# An antibody Fv against a putative Fis-like DNA-binding protein

The target is a putative Fis-like DNA-binding protein from Gammaproteobacteria: MRRPTLQQSVEEAVNEYLDIMEDQPVRDLYEMVISQVEPSLLNCVKKHNRDNQSQMAIMLGINRATLRKKLRKYSLL

The starting Fv: VH: QVQLVQSGAEVKKPGASVKVSCKASGYTRTEAQINWVRQAPGQGLEWMGEINPLITKPYYDEKFQGRVTMTRDTSISTAYMELSRLRSDDTAVYYCARNDLKPGYFEEYWGQGTTVTVSS VL: DIQMTQSPSFLSASVGDRVTITCRASQSIGKLVAWYQQKPEKAPKRLIYKASNLLSGVPSRFSGSGSGTEFTLTISSLQPEDFATYYCQQVKEFPLTFGQGTKLEIK

Co-folded model of the target and the binder:
Amino acid sequence: MRRPTLQQSVEEAVNEYLDIMEDQPVRDLYEMVISQVEPSLLNCVKKHNRDNQSQMAIMLGINRATLRKKLRKYSLL
Amino acid sequence: QVQLVQSGAEVKKPGASVKVSCKASGYTRTEAQINWVRQAPGQGLEWMGEINPLITKPYYDEKFQGRVTMTRDTSISTAYMELSRLRSDDTAVYYCARNDLKPGYFEEYWGQGTTVTVSS
Amino acid sequence: DIQMTQSPSFLSASVGDRVTITCRASQSIGKLVAWYQQKPEKAPKRLIYKASNLLSGVPSRFSGSGSGTEFTLTISSLQPEDFATYYCQQVKEFPLTFGQGTKLEIK
Repeated sequence: MRRPTLQQSVEEAVNEYLDIMEDQPVRDLYEMVISQVEPSLLNCVKKHNRDNQSQMAIMLGINRATLRKKLRKYSLL
Repeated sequence: QVQLVQSGAEVKKPGASVKVSCKASGYTRTEAQINWVRQAPGQGLEWMGEINPLITKPYYDEKFQGRVTMTRDTSISTAYMELSRLRSDDTAVYYCARNDLKPGYFEEYWGQGTTVTVSS
Repeated sequence: DIQMTQSPSFLSASVGDRVTITCRASQSIGKLVAWYQQKPEKAPKRLIYKASNLLSGVPSRFSGSGSGTEFTLTISSLQPEDFATYYCQQVKEFPLTFGQGTKLEIK
């Protein structure tokens, strides 16, 4: 069984959304996509690192201040 | 089977605020977009704004910017529209309309309307 | 903002008549128009989306057509229950403006 790549999954999801929305304006598509992906990524990393924000930041490749801003954005602090 | 039930009629004085609720009941299968539309007595329909479950920020008609706030509480399947600094020309019936974000089918449900009367 | 101009404002017709209501957009909106029926003291009901697609449960005597700036709603054989006010709405861009309405009276 072949699973879609991450790229393919995003393309399929965006195209499905655009089809659903074909009878109305599309807005804020960039933020819509990012807000669907980022919390899942953060939750996985959070579980893997047992909420250790320093280790999460290292794993994600971002500084701790950026990480805390993203966690606050999604109410994951 | 989906029904939208709005909060009851309100009488307000100029300068006050009103918050109208719109609760979905029955089986719902997908996230839903909510539009708010009002209708002054004897007048046509006026679109106010929308909330999209996949987008953080609502979109408001410029006419209502700074006076309207549209929110939702997904835990109780309820959307809200709050209009502040009320004026007599805000007297209207306020409707919510729900469109499920579902592939293949277009379905739209309307609440029964909430009459808001603004008078001194 | 895109303005939607409906005509006529009032229409009087007999049961069995074919009626046509016209809506003109101030700029091209492709096929991105919806049509609504509103009976007295009731919420609006969407009849048509994307200019010509009927929603589920809408009688086949209703039809829509048009593209660009001119759109029509047609009732092929008017019934007594079709007494209502009809609105078009452009859905190309925000704000999603309505036409001013057409009141259909049965003779």

## The site

The site spans target E16 to Q36, where two helical stretches flank a loop carrying E22, D23, Q24, P25, R27 and D28. The helices offer the largely nonpolar side chains of Y17, I20, M21 and M32. At the start, CDR-H2 lies against target Y17, R27, D28 and M32, CDR-H3 meets E16, I20 and D23, and the light chain faces the loop.

Binder residues are labelled heavy-chain or light-chain and numbered sequentially along each chain. All structures and outcomes here are computed rather than measured, so read each binding effect as a prediction.

## CDR-H1 and CDR-H2

Round 1. Is the heavy-chain T56P variant predicted to bind less or more avidly than the starting design?

Result: More avidly, and it becomes the current lead. Threonine at this CDR-H2 position has no lasting contact with the target, whereas proline rests against target E31 and S35. The ring probably helps by covering more of the helix, and it may also stiffen its own loop.

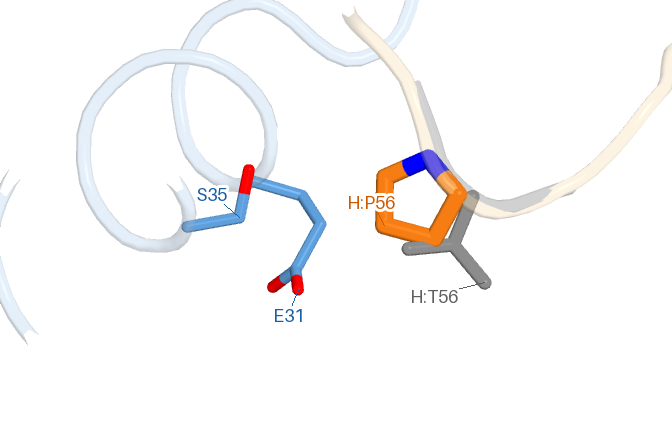
Heavy-chain T56P, with the old side chain in gray, the new one in orange, and target E31 and S35 in blue. Throughout, dashed lines are the polar contacts of just the one model drawn; only those that persist from model to model count as bonds in the text.

Round 2. If the heavy-chain Q33I variant were built, would it beat the current lead at binding?

Result: Most likely yes, by prediction, so the edit is carried forward. Glutamine in CDR-H1 hydrogen-bonds to target Q24, while isoleucine lies against target M21. A nonpolar contact with methionine seems to be worth more here than a hydrogen bond for which water can compete.

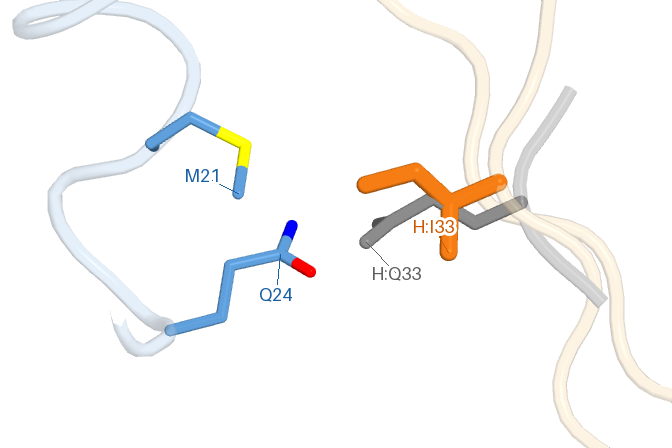
Heavy-chain Q33I with target M21 and Q24.

Round 3. Does heavy-chain I33Y improve affinity for the target?

Result: No, predicted affinity drops sharply, and isoleucine stays. Isoleucine meets target M21, but the tyrosine variant cannot be placed reliably. The large ring may not fit, although there are no dependable contacts to confirm this.

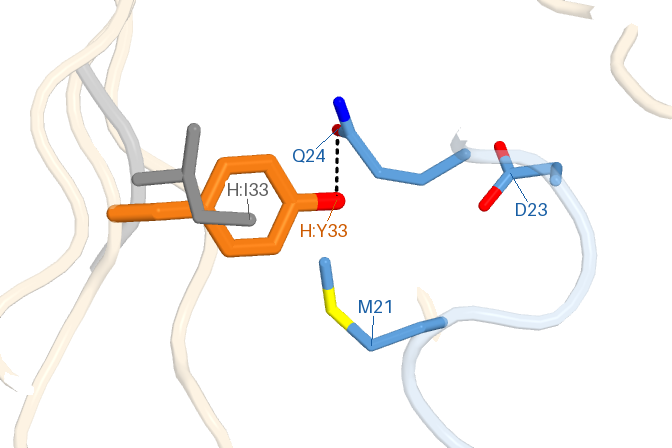
Heavy-chain I33Y with target M21, D23 and Q24.

Round 4. Is the heavy-chain L54I variant expected to bind less or more avidly than the current lead?

Result: Far less avidly, so leucine remains. Both side chains contact target Y17 and M32, and isoleucine also reaches Q36. However, heavy-chain P56 loses its contacts with target E31 and S35. Branching closer to the backbone may shift how CDR-H2 sits on the helix.

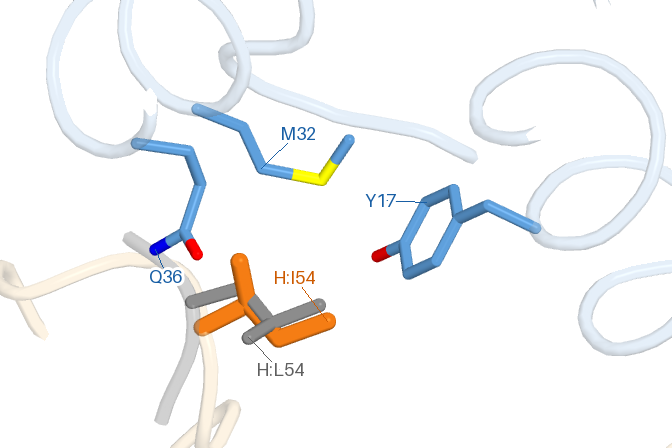
Heavy-chain L54I with target Y17, M32 and Q36.

## CDR-H3 and CDR-L3

Round 5. Would a variant with heavy-chain F106G beat the current lead at binding?

Result: Probably not; they are predicted to be about even, and the lead stands. Phenylalanine lies against target E22 and D23. Glycine only grazes D23, and heavy-chain P103 loses contact with target E16. These contacts apparently contribute little overall.

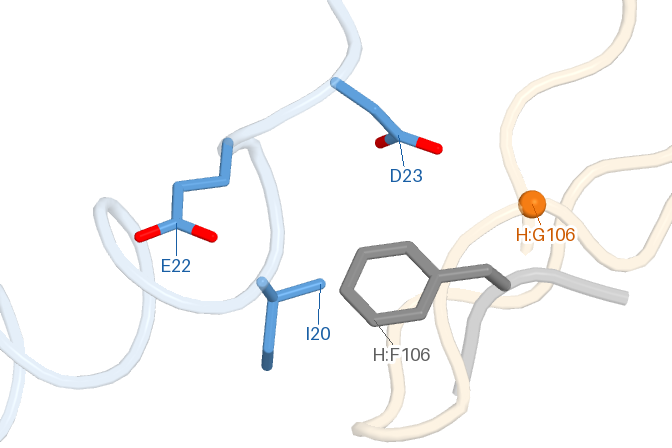
Heavy-chain F106G with target I20, E22 and D23.

Round 6. Does light-chain K92V improve affinity?

Result: No, computed affinity drops, and lysine is kept. Either residue at this CDR-L3 position merely brushes target P25, so the contacts do not explain the loss. Removing a positive charge near an acidic site is one possible cause.

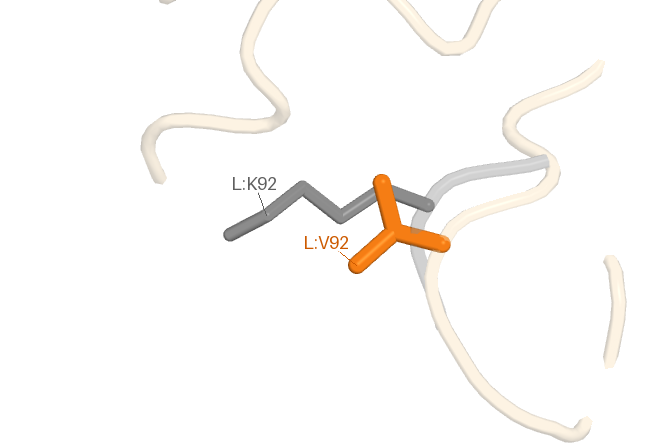
Light-chain K92V, with no target residue near enough to be drawn.

## CDR-H2 around target Y17, R27 and M32

Round 7. Is the heavy-chain E50M variant predicted to bind less or more avidly than the current lead?

Result: About equally avidly, so glutamate stays. Glutamate forms a salt bridge with target R27, whereas methionine only skims target Q24 and P25. Target R27 also loses its contact with heavy-chain I55 and its backbone hydrogen bond with heavy-chain K57, and heavy-chain P56 leaves target S35. In return, heavy-chain I33 reaches target Q24, and heavy-chain Y59 contacts and hydrogen-bonds to target D28. The gains may offset the losses.

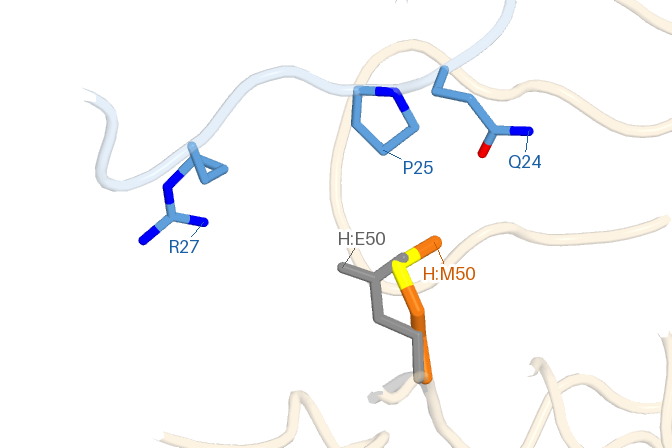
Heavy-chain E50M with target Q24, P25 and R27.

Round 8. If built, would the heavy-chain N52L variant bind better than the current lead?

Result: Probably not; it is predicted to fall far short and is set aside. Asparagine hydrogen-bonds to target Y17. Leucine's side chain cannot make that bond, and the variant's placement is uncertain. A plausible reading is that this position needs a compact polar group.

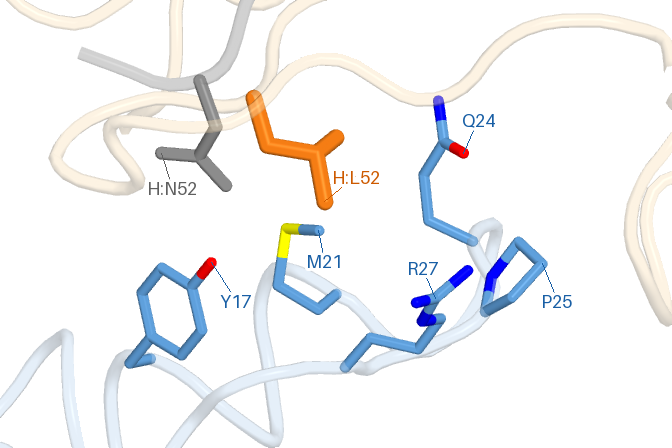
Heavy-chain N52L with target Y17, M21, Q24, P25 and R27.

Round 9. Does heavy-chain I55A raise affinity?

Result: No, modelled affinity falls steeply, and isoleucine is retained. Isoleucine spans target R27, D28 and M32, while alanine scarcely reaches M32. Heavy-chain E50 loses its salt bridge to target R27, and heavy-chain P56 trades target S35 for D28. Since round 7 tolerates losing that bridge, the missing nonpolar bulk is the likelier cause.

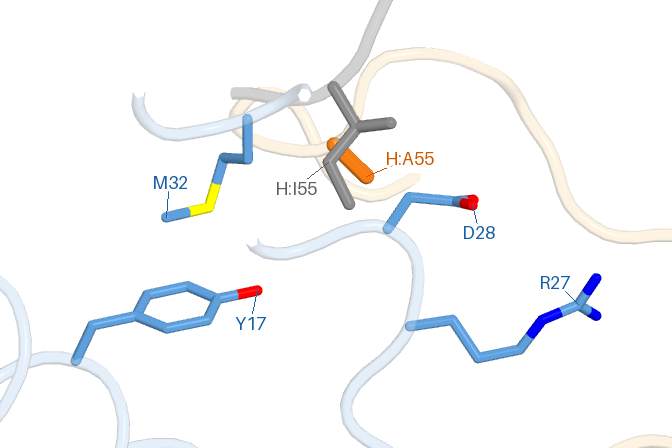
Heavy-chain I55A with target Y17, R27, D28 and M32.

Round 10. Is the heavy-chain L54D variant expected to bind less or more avidly than the current lead?

Result: Less avidly, and the lead is unchanged. Aspartate keeps leucine's contact with target M32 and adds a backbone hydrogen bond with Q36, but it loses Y17. A charged group probably sits poorly on this greasy patch, where it must shed water.

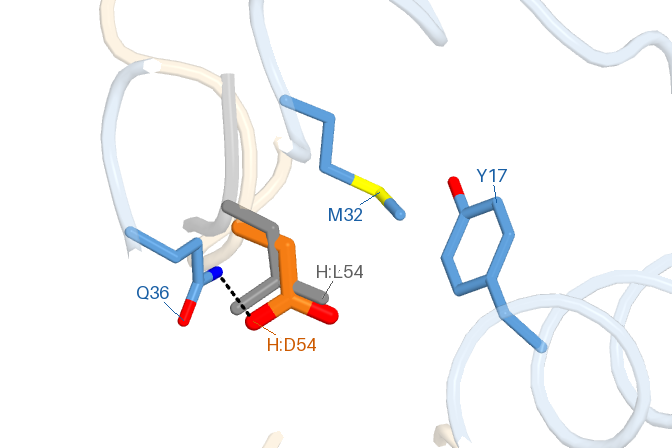
Heavy-chain L54D with target Y17, M32 and Q36.

## Around the target loop, E22 to P25

Round 11. Would a light-chain K92R variant beat the current lead at binding?

Result: Probably not; they are computed to be roughly level, so lysine stays. Arginine, like lysine, makes only glancing contact with target P25. Its tolerance, set beside the loss with valine, suggests a preference for a positive charge or a long, flexible side chain.

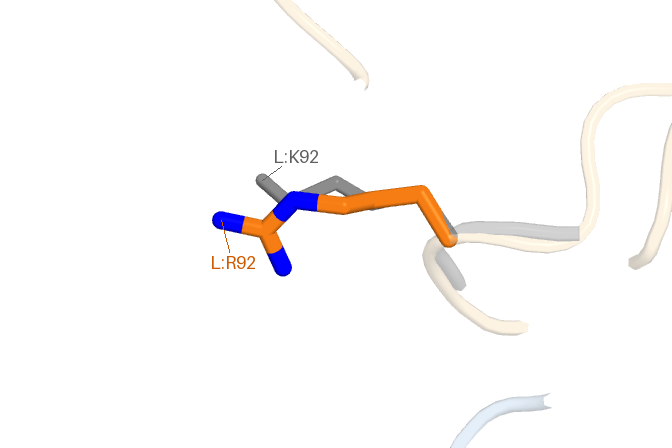
Light-chain K92R, with no target residue close enough to show.

Round 12. Does heavy-chain N99R improve affinity?

Result: Yes, predicted affinity improves, and this variant becomes the current lead. Asparagine in CDR-H3 hardly reaches target Q24. Arginine hydrogen-bonds to the backbone of target I20 and forms a salt bridge with D23. Its length and charge appear well suited to the place where the helix gives way to the acidic loop.

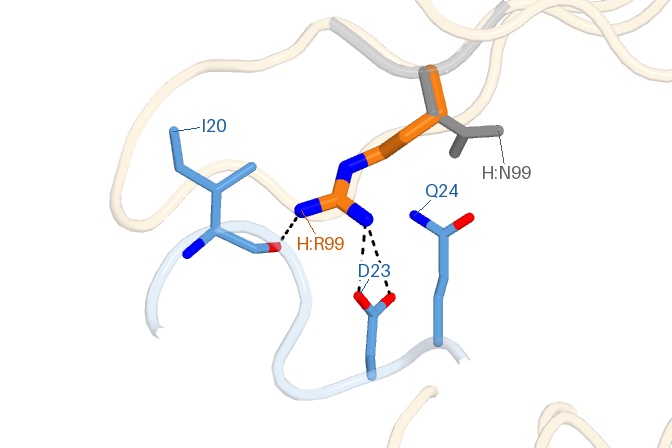
Heavy-chain N99R with target I20, D23 and Q24.

Round 13. Is the light-chain L32G variant predicted to bind less or more avidly than the current lead?

Result: About equally avidly, and the edit is not kept. Leucine in CDR-L1 rests on target D23, while glycine makes no persistent contact. Light-chain Y49 now meets D23, which may compensate.

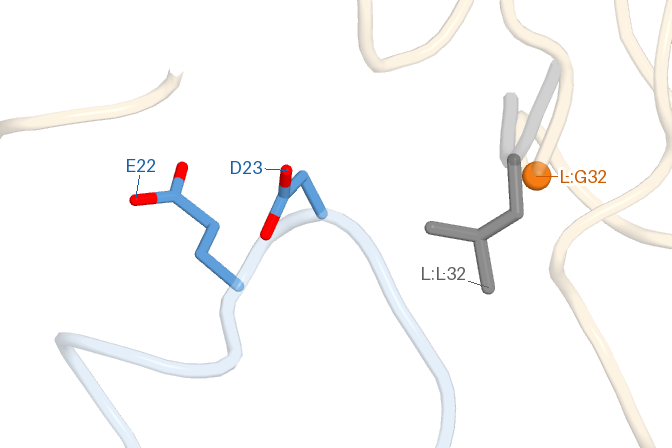
Light-chain L32G with target E22 and D23.

## Heavy-chain contacts on the helices and loop

Round 14. With heavy-chain R99 now present, would a heavy-chain L54I variant beat the current lead at binding?

Result: Probably not; it is predicted to fall short, so leucine stays. Both isomers contact target Y17 and M32, and the contacts do not account for the difference. Together with round 4, this suggests that shape matters here as well as hydrophobicity.

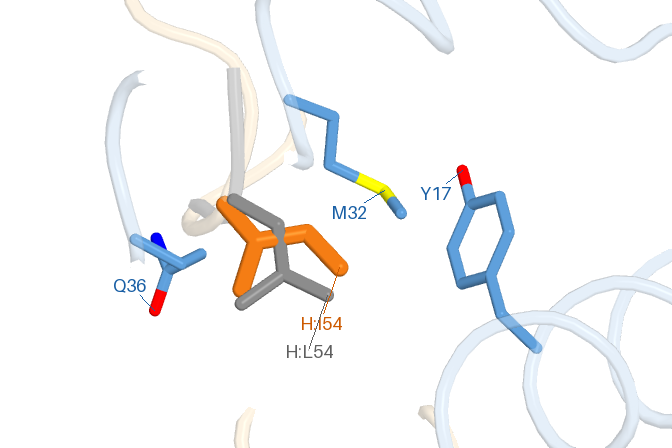
Heavy-chain L54I with target Y17 and M32.

Round 15. Does heavy-chain F106Y improve affinity?

Result: No, computed affinity is about steady, and phenylalanine remains. Tyrosine keeps the ring's contacts with target E22 and D23 and adds a hydrogen bond to E22, which may simply replace one with water. As glycine also fares similarly, this position seems permissive.

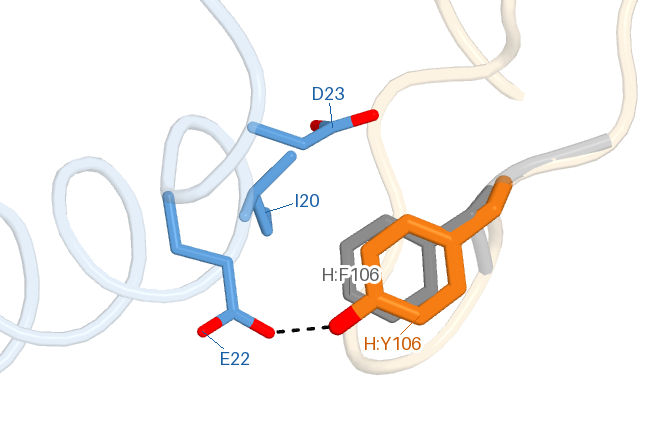
Heavy-chain F106Y with target I20, E22 and D23.

## The whole interface

The best design overall carries heavy-chain Q33I/T56P/N99R: VH: QVQLVQSGAEVKKPGASVKVSCKASGYTRTEAIINWVRQAPGQGLEWMGEINPLIPKPYYDEKFQGRVTMTRDTSISTAYMELSRLRSDDTAVYYCARRDLKPGYFEEYWGQGTTVTVSS VL: DIQMTQSPSFLSASVGDRVTITCRASQSIGKLVAWYQQKPEKAPKRLIYKASNLLSGVPSRFSGSGSGTEFTLTISSLQPEDFATYYCQQVKEFPLTFGQGTKLEIK

It is predicted to bind far better than the start, with moderate confidence in the modelled interface.

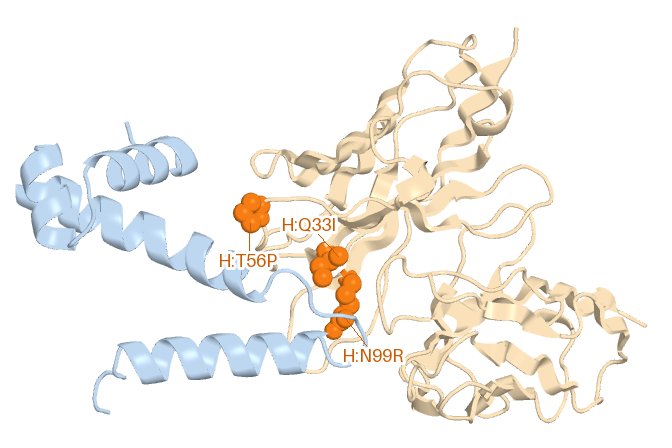
The whole final complex, with the target in pale blue, the binder in pale orange and the side chains that differ from the start as orange spheres.

On the target's helices, the predictions favor closely fitting nonpolar side chains from the heavy chain: I33 against target M21, L54 against Y17 and M32, and P56 against E31 and S35, with heavy-chain I55 linking target M32 to R27 and D28. They also favor two specific polar partners, heavy-chain N52 for target Y17 and heavy-chain R99 for target D23 and the I20 backbone.

Heavy-chain positions 50 and 106 and light-chain position 32 tolerate the replacements tried, each made singly, while light-chain position 92 does better with lysine or arginine than with valine. In the heavy chain, the predictions argue against a bulky tyrosine at 33, a nonpolar leucine at 52, isoleucine or aspartate at 54, and a side chain as small as alanine at 55.